Nanobody substitutions against a halobacterial winged helix-turn-helix protein

The target was a winged helix-turn-helix domain-containing protein from Halobacteria: MADPGRKPTITDAEILRVVRLLPDPVVTANEISDEIDMTPQGVNSRLDDLVEDGYLRQKNVGSRAVVYWLTESGKEKAATEAA

The starting binder, a nanobody numbered sequentially along its chain, was: EVQLVESGGGVVQPGGSLRLSCAASGFTFSDYNLYWYRQAAGIERELIARIYTDLSIHYVDSVKGRFTISRDNSENTMYLQMNSLRAEDTGLYYCAARPDYYYGPSREKYWGQGTLVTVSS

Predicted starting complex, target first:
């Protein structure tokens, strides 16, 4: 039977903390991937969900790049322990 | 070729329960993150729950403790158990699916057609 209640290996709060701690005002999926054990492609999936959750905003830069940054609620979420 | 078909909607009194199902075909179900959304009249479609391929789960605050999402990869089916239903839970409920990884920014989800839930006294 599937176990529907387990937590992810890398939590949303962990991802958001990486965004908070990186030195630049905006970040890319590649920069986040360099800090955690996820490929940039896996990070893309999580970041899209975090934007929809209201924890991140995103912006297209040119035709191929996307940058992300924390919203106020994202900063709060980054400060939490694993839920 | 990709199909998501919701079922289980209906009319129920406040405090009642319903179980929704989403039957999927046309893709490798175990590689996809799955989502339930709802849409009330005059309001944008809203996420209510999602379940990842590693079985981790996220609920929005308004449904926590009342709704349970699950998936059965052997049956290519996702479920939503809805308990303690309220009038504000009335709406069209959609399942959606997206791969758990992809190249490039913001990939669109596949969507079902929706199943109607009406909570009325």
């Amino acid at each position: 039977m599937a176990d529907p209640g387990r937590k992810p290996t890398i939590t949303d709060a962990e991802i958001l903390r990486v965004v908070r701690l990186l030195p630049d005002p905006v970040v890319t999926a590649n920069e986040i991937s360099d800090e955690i054990d996820m490929t940039p492609q896996g990070v893309n999936s999580r970041l899209d969900d975090l934007v929809e959750d209201g924890y991140l905003r995103q912006k297209n830069v040119g035709s191929r790049a996307v940058v992300y940054w924390l919203t106020e609620s994202g900063k709060e979420k980054a400060a939490t322990e694993a839920a | 070729e990709v199909q998501l078909v919701e079922s289980g909607g209906g009319v129920v009194q406040p405090g009642g329960s319903l179980r929704l199902s989403c039957a999927a075909s046309g893709f490798t179900f175990s590689d996809y993150n799955l989502y339930w959304y709802r849409q009330a009249a005059g309001i944008e479609r809203e996420l209510i729950a999602r379940i990842y391929t590693d079985l981790s789960i996220h609920y929005v605050d308004s449904v926590k403790g009342r709704f349970t999402i699950s998936r059965d990869n052997s049956e290519n089916t996702m479920y939503l158990q809805m308990n303690s239903l309220r009038a504000e839970d009335t709406g069209l409920y959609y399942c959606a699916a997206r791969p758990d990884y992809y190249y490039g920014p913001s990939r669109e989800k596949y969507w079902g057609q929706g199943t109607l839930v009406t909570v009325s006294s």

All structures and effects on binding here were computed predictions, not measurements.

Step 1 combined Y52W and Y102A, which left the nanobody a far weaker predicted binder. In CDR2, Y52 had rested against target R46 and hydrogen-bonded to target D49. In CDR3, Y102 had lain along the target's helical N44, S45 and D48, hydrogen-bonding to D48 and, through its backbone, to Q41 and N44. The variant could not be placed reliably. Alanine probably sacrificed that packing, though the bulkier tryptophan may also have fitted poorly.

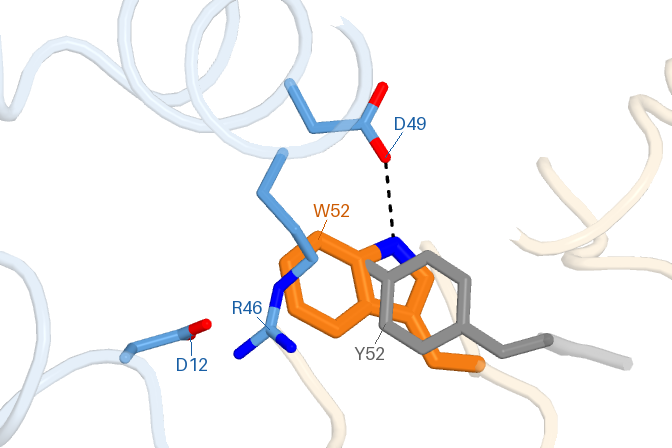
Y52W beside target D12, R46 and D49, with the old side chain gray, the new one orange and target residues blue. Dashes in these pictures mark polar contacts in a single prediction; a bond that most other predictions lack is treated as absent in the text.

Step 2 tried D100T and K109Y, which, put simply, made the modelled binder stick much less tightly. The backbone of D100 had hydrogen-bonded to target S45, and K109 had formed a salt bridge with target E52. No dependable complex emerged, but tyrosine cannot supply lysine's positive charge, one plausible cost on this acidic surface. The starting design remained the incumbent.

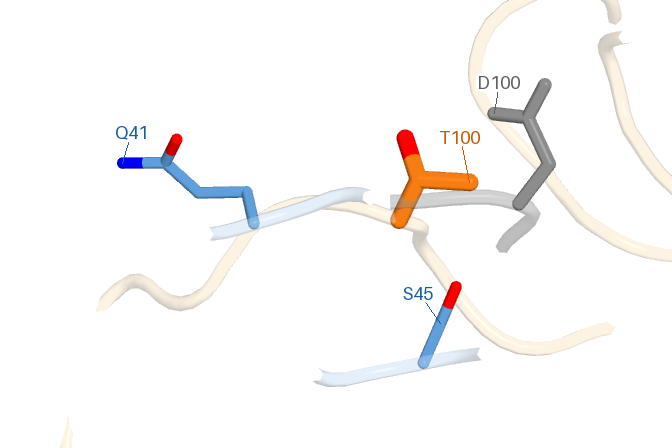
D100T near target Q41 and S45.

Step 3 incorporated L55I and H58N in CDR2 and was predicted to boost affinity. L55 had grazed target R6, whereas I55 made no lasting contact, and position 58 exchanged a faint touch on target D53 for one on D12. The backbone of binder R107 gained a hydrogen bond to target D48, while hydrogen bonds from binder Y37, Y52 and the S106 side chain to target E52, D49 and D48, respectively, disappeared. These contacts did not explain the gain. The variant became the incumbent.

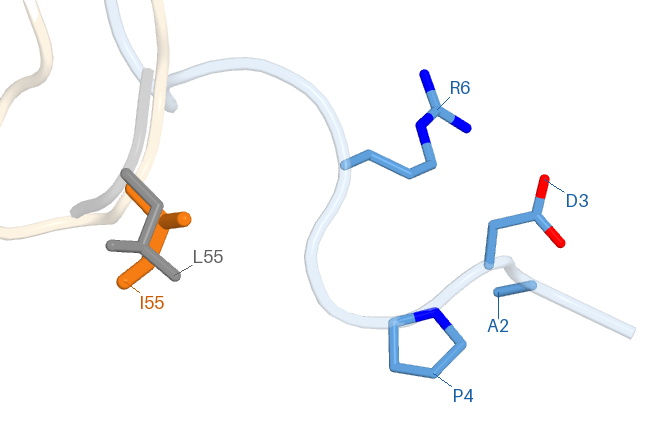
L55I with target A2, D3, P4 and R6.

Step 4 made the reversions I55L and N58H and added S106N, and the bottom line was improved predicted binding. The light touches on target R6 and D53 returned, as did the hydrogen bonds from Y37 to target E52 and from Y52 to target D49, although binder R98 lost a salt bridge to E52. Like the serine before it, N106 hydrogen-bonded to target Q58 and, through its backbone, to target D48. This new incumbent differed from the start only by S106N, so that substitution accounted for the net gain. The longer amide may have met Q58 at a better angle, but the contacts alone did not show why.

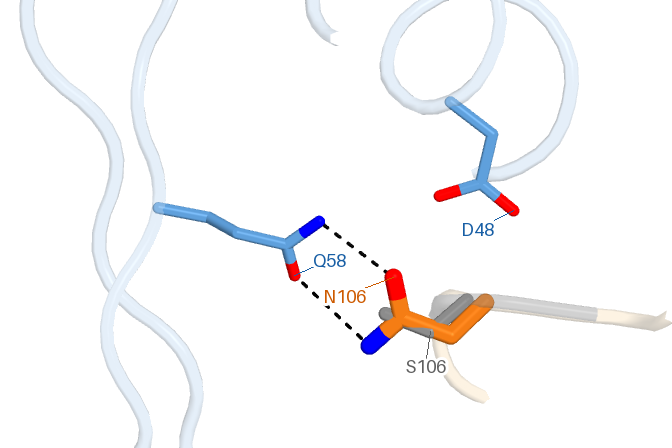
S106N beside target D48 and Q58.

Step 5 introduced D54E and Y101D, giving a better predicted binder than the incumbent. D54 had only brushed target R6 and T9, while E54, longer by a methylene, settled against T9 in a target loop. D101 lay against target Q41 as the tyrosine had, suggesting that this contact did not need a ring. Neither substitution was tested alone, and both were carried forward with N106.

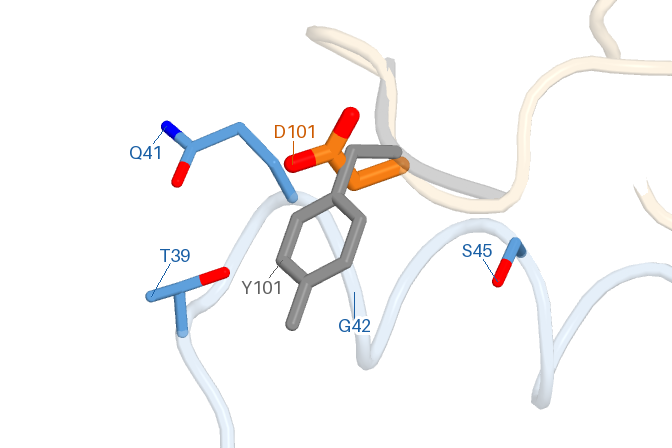
Y101D with target T39, Q41, G42 and S45.

Step 6 paired D101N with Y102R, which the model suggested would severely hinder recognition of the target. D101 had sat against target Q41, and Y102 had covered the neighbouring stretch of helix. The variant's placement was uncertain. A flexible, charged arginine may have been a poor substitute for a flat ring, though the charge lost at 101 could also have mattered.

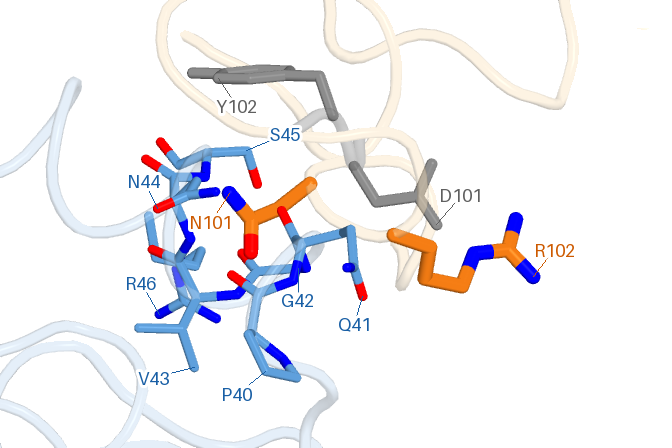
Y102R and D101N overlaid on the earlier design's pose, along target P40 to R46.

Step 7 brought in H58Y and P105Y, leaving a much weaker binder in the prediction. H58 had just reached target D53, and P105 had nestled against V66 on a target strand. No convincing arrangement was found. Replacing proline may have spoiled a small hydrophobic contact and loosened CDR3, but the effect of Y58 could not be separated.

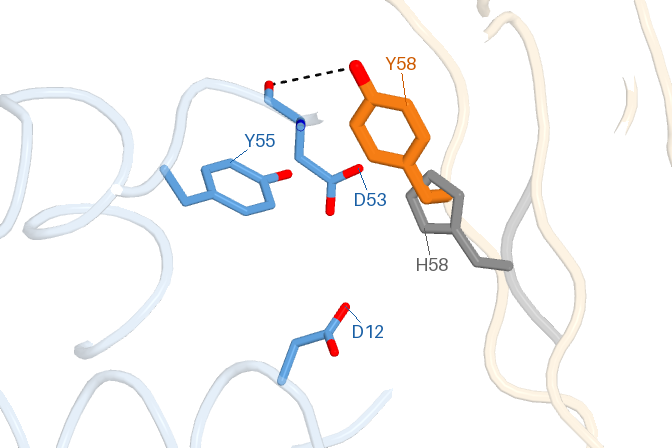
H58Y near target D12, D53 and Y55.

Step 8 tested Y102D and P105D, which were expected to make the binder stick far less tightly. Y102 had stacked against the target helix and P105 against target V66, and the new residues had no trustworthy contacts. The aspartates removed nonpolar surface and probably brought unwelcome negative charge toward target D48.

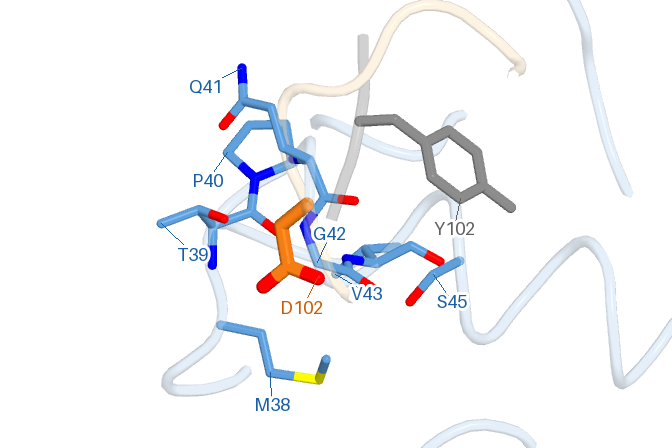
Y102D overlaid on the earlier design's pose, near target P40, Q41, G42 and S45.

Step 9 incorporated D31N, E54D and D101G, sharply reducing computed affinity. Binder position 31 had no stable contact before or after. D54 gave up the packing against target T9 and merely skimmed target M38, while the G101 backbone hydrogen-bonded to target S45. The binder shifted, with Y37 losing its hold on target E52, R98 gaining a salt bridge there, and D100 bonding to target S45 through its side chain instead of its backbone. A shorter reach at 54 and a more flexible CDR3 could both have contributed.

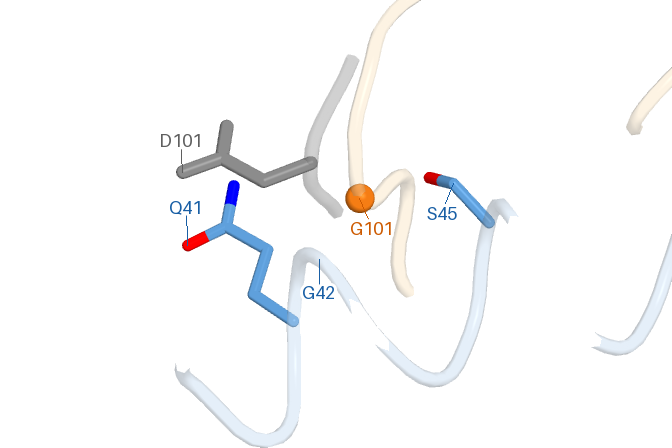
D101G beside target Q41, G42 and S45.

Step 10 made R98Y and P99H, and the verdict was much poorer predicted binding. R98 had formed a salt bridge with target D49, and P99 had lightly touched target S45. The variant found no well-defined position. It lacked both a charge partner for D49 and a proline that may have shaped the loop.

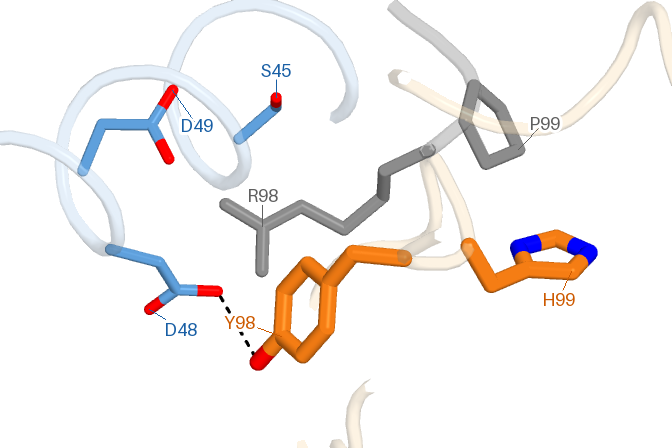
R98Y and P99H with target S45, D48 and D49.

Step 11 joined Y35E with Y102F, and the variant was modelled as a far worse binder than the incumbent. In CDR1, Y35 had pressed against and hydrogen-bonded to target D49, while Y102 had bonded to target D48. New contacts could not be assigned. Glutamate would probably repel D49, and phenylalanine has no hydroxyl to offer D48, so this step did not show whether the ring alone would suffice at 102.

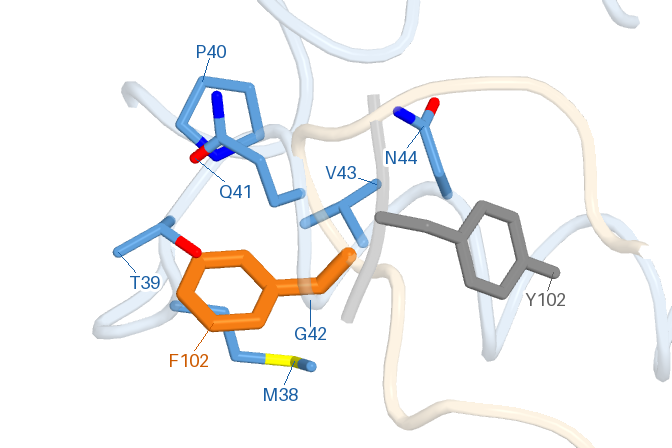
Y102F overlaid on the earlier design's pose, along target M38 to N44.

Step 12 combined H58Y and N106D, which the model indicated would greatly impair recognition. H58 had been marginally in contact with target D53, and N106 had hydrogen-bonded to target D48 and Q58. The resulting complex was unreliable. Aspartate resembles asparagine in shape but trades a hydrogen-bond donor for a negative charge, plausibly unfavorable near D48. However, H58Y was also present in step 7 and could have contributed to both losses.

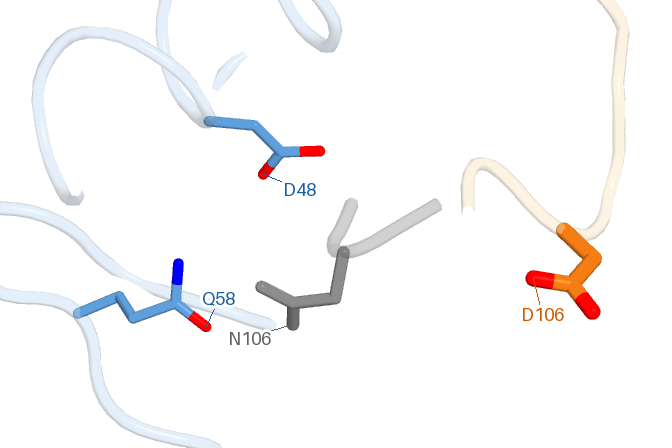
N106D overlaid on the earlier design's pose, beside target D48 and Q58.

Step 13 used D100F and D101N, which left the nanobody a far weaker computed binder. Their predecessors had contacted target S45 and Q41, but in a shifted pose F100 leaned on target R6 and N101 hydrogen-bonded to target T39. Binder H58, R98 and R107 gained interactions with target D53, S45 and D48, respectively. Meanwhile E54 left target T9, and Y102 lost its backbone bonds to target Q41 and N44. The new contacts apparently did not compensate for unseating CDR3.

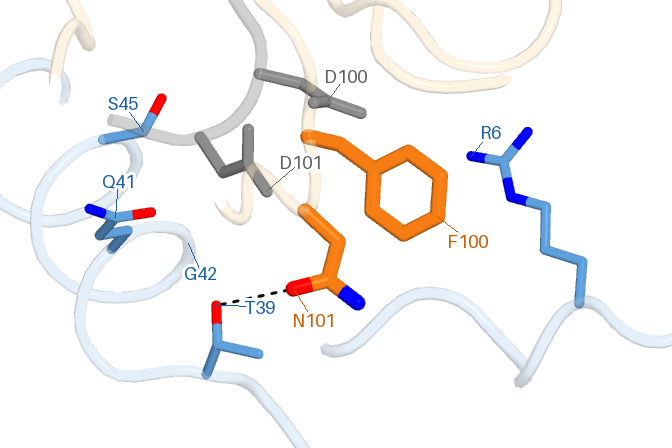
D100F and D101N with target R6, T39, Q41 and S45.

Step 14 introduced N33Y, Y102H and N106G, making the binder hold on much less tightly in the model. N33 had grazed target S45, Y102 had lain along the helix, and N106 had linked target D48 and Q58. With no clear binding mode, the cause stayed open. Added bulk at 33, a smaller ring at 102 and the missing amide at 106 were all candidates.

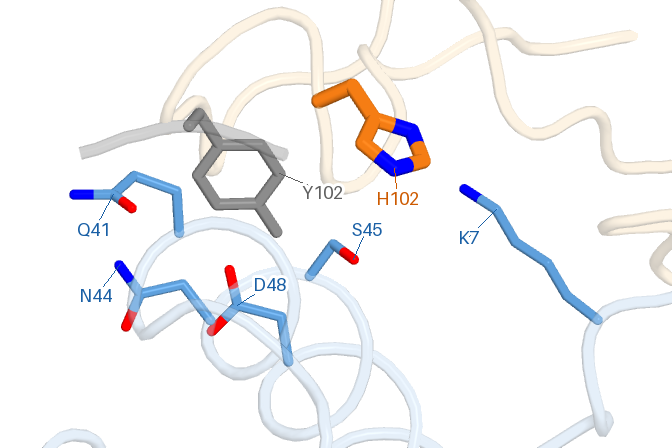
Y102H overlaid on the earlier design's pose, near target Q41, N44, S45 and D48.

Step 15 incorporated S56D and Y102E and was predicted to reduce affinity steeply. S56 had only brushed target T9, whereas Y102 had been closely engaged with target N44, S45 and D48. The variant could not be positioned with confidence. Exchanging that ring for a carboxylate near D48 seemed the likelier problem, although S56D also added negative charge against an acidic target.

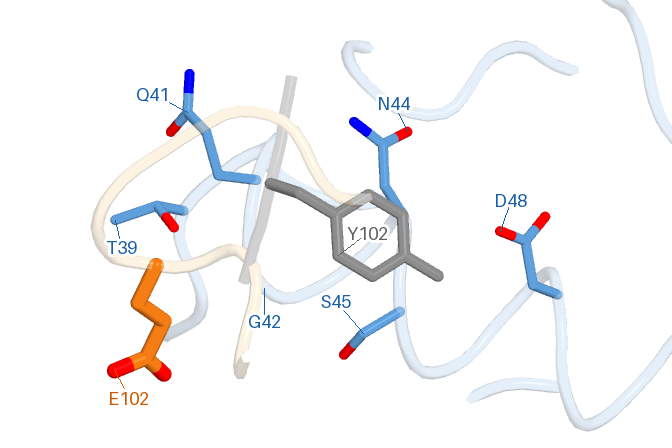
Y102E overlaid on the earlier design's pose, beside target Q41, N44, S45 and D48.

Step 16 tried Y35H and H58R, and the upshot was much poorer modelled binding. Y35 had hydrogen-bonded to target D49, and H58 had sat at the edge of target D53. No reliable structure resulted. Histidine may have been too short to reach D49, and arginine, despite the acidic target residues nearby, either failed to compensate or did harm itself.

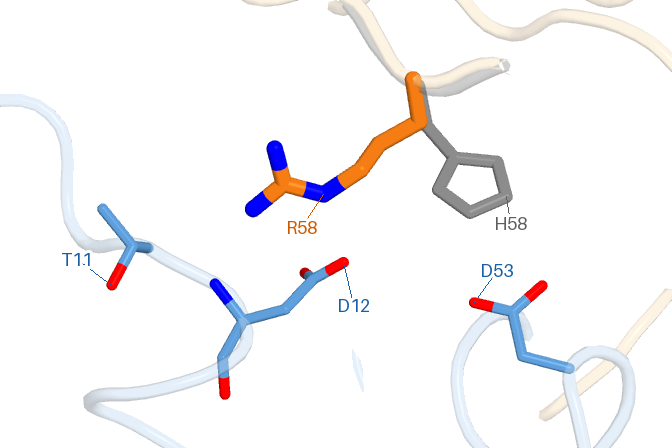
H58R overlaid on the earlier design's pose, near target T11, D12 and D53.

Step 17 paired Y102H with P105H, giving a far worse predicted binder than the incumbent. The original residues had fitted against the target helix and target V66, respectively, and the histidines' placement was doubtful. As in step 8, changing both positions probably disturbed the loop's shape along with its packing.

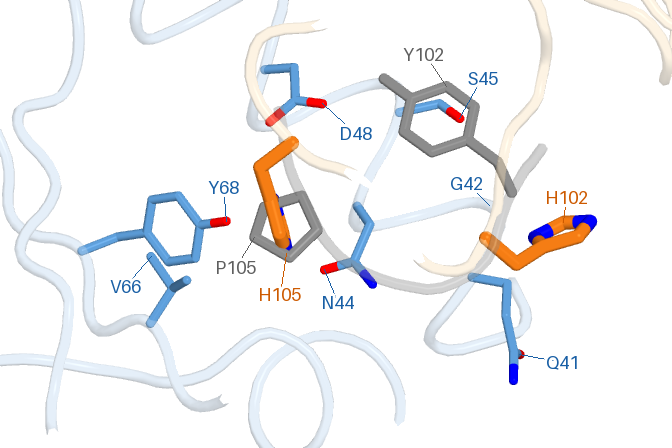
Y102H and P105H with target N44, S45, D48, V66 and Y68.

The best design was the incumbent from step 5, carrying D54E, Y101D and S106N. It was predicted to bind far better than the start, with a confidently modelled interface.

Its sequence was: EVQLVESGGGVVQPGGSLRLSCAASGFTFSDYNLYWYRQAAGIERELIARIYTELSIHYVDSVKGRFTISRDNSENTMYLQMNSLRAEDTGLYYCAARPDDYYGPNREKYWGQGTLVTVSS

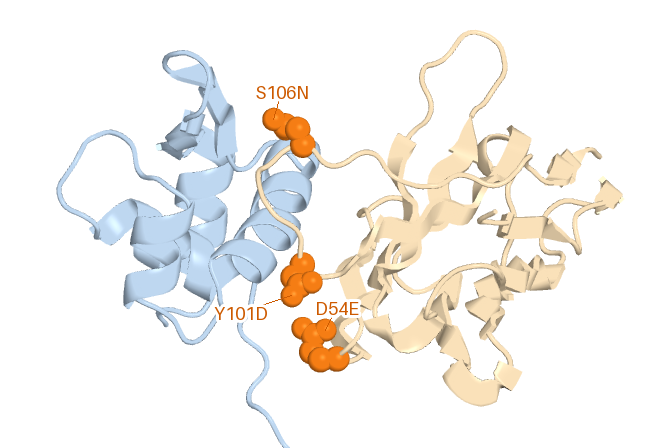
The final complex, with the target pale blue, the binder pale orange and side chains that differ from the start as orange spheres.

Overall, the predictions favored a binder that met the target's acidic helices with positive charges and hydrogen-bond donors. Binder R50 formed salt bridges with target D12, D49 and D53, binder R98 with D49, and binder K109 with E52. Binder tyrosines 35 and 52 hydrogen-bonded to target D49, and framework Y37 to target E52. R50 and Y37 were never varied, so their importance rested on the modelled structure alone.

In CDR3, the predictions favored tyrosine at 102 against target N44, S45 and D48, proline at 105 against target V66, and a neutral amide at 106 for target Q58. Loop shape appeared to matter too, since the backbones of binder D100, Y102, G104, N106 and R107 all bonded to the target helix. Acidic residues were accommodated at 54 and 101, where they faced the target's neutral T9 and Q41.

The predictions argued against replacing Y102, Y35 or the CDR3 prolines, removing the salt-bridging residues, putting bulky side chains at 58 or 100, and placing carboxylates beside target D48 or D49. Each of those warnings came from combined substitutions, so the blame attached to any one position remained an inference.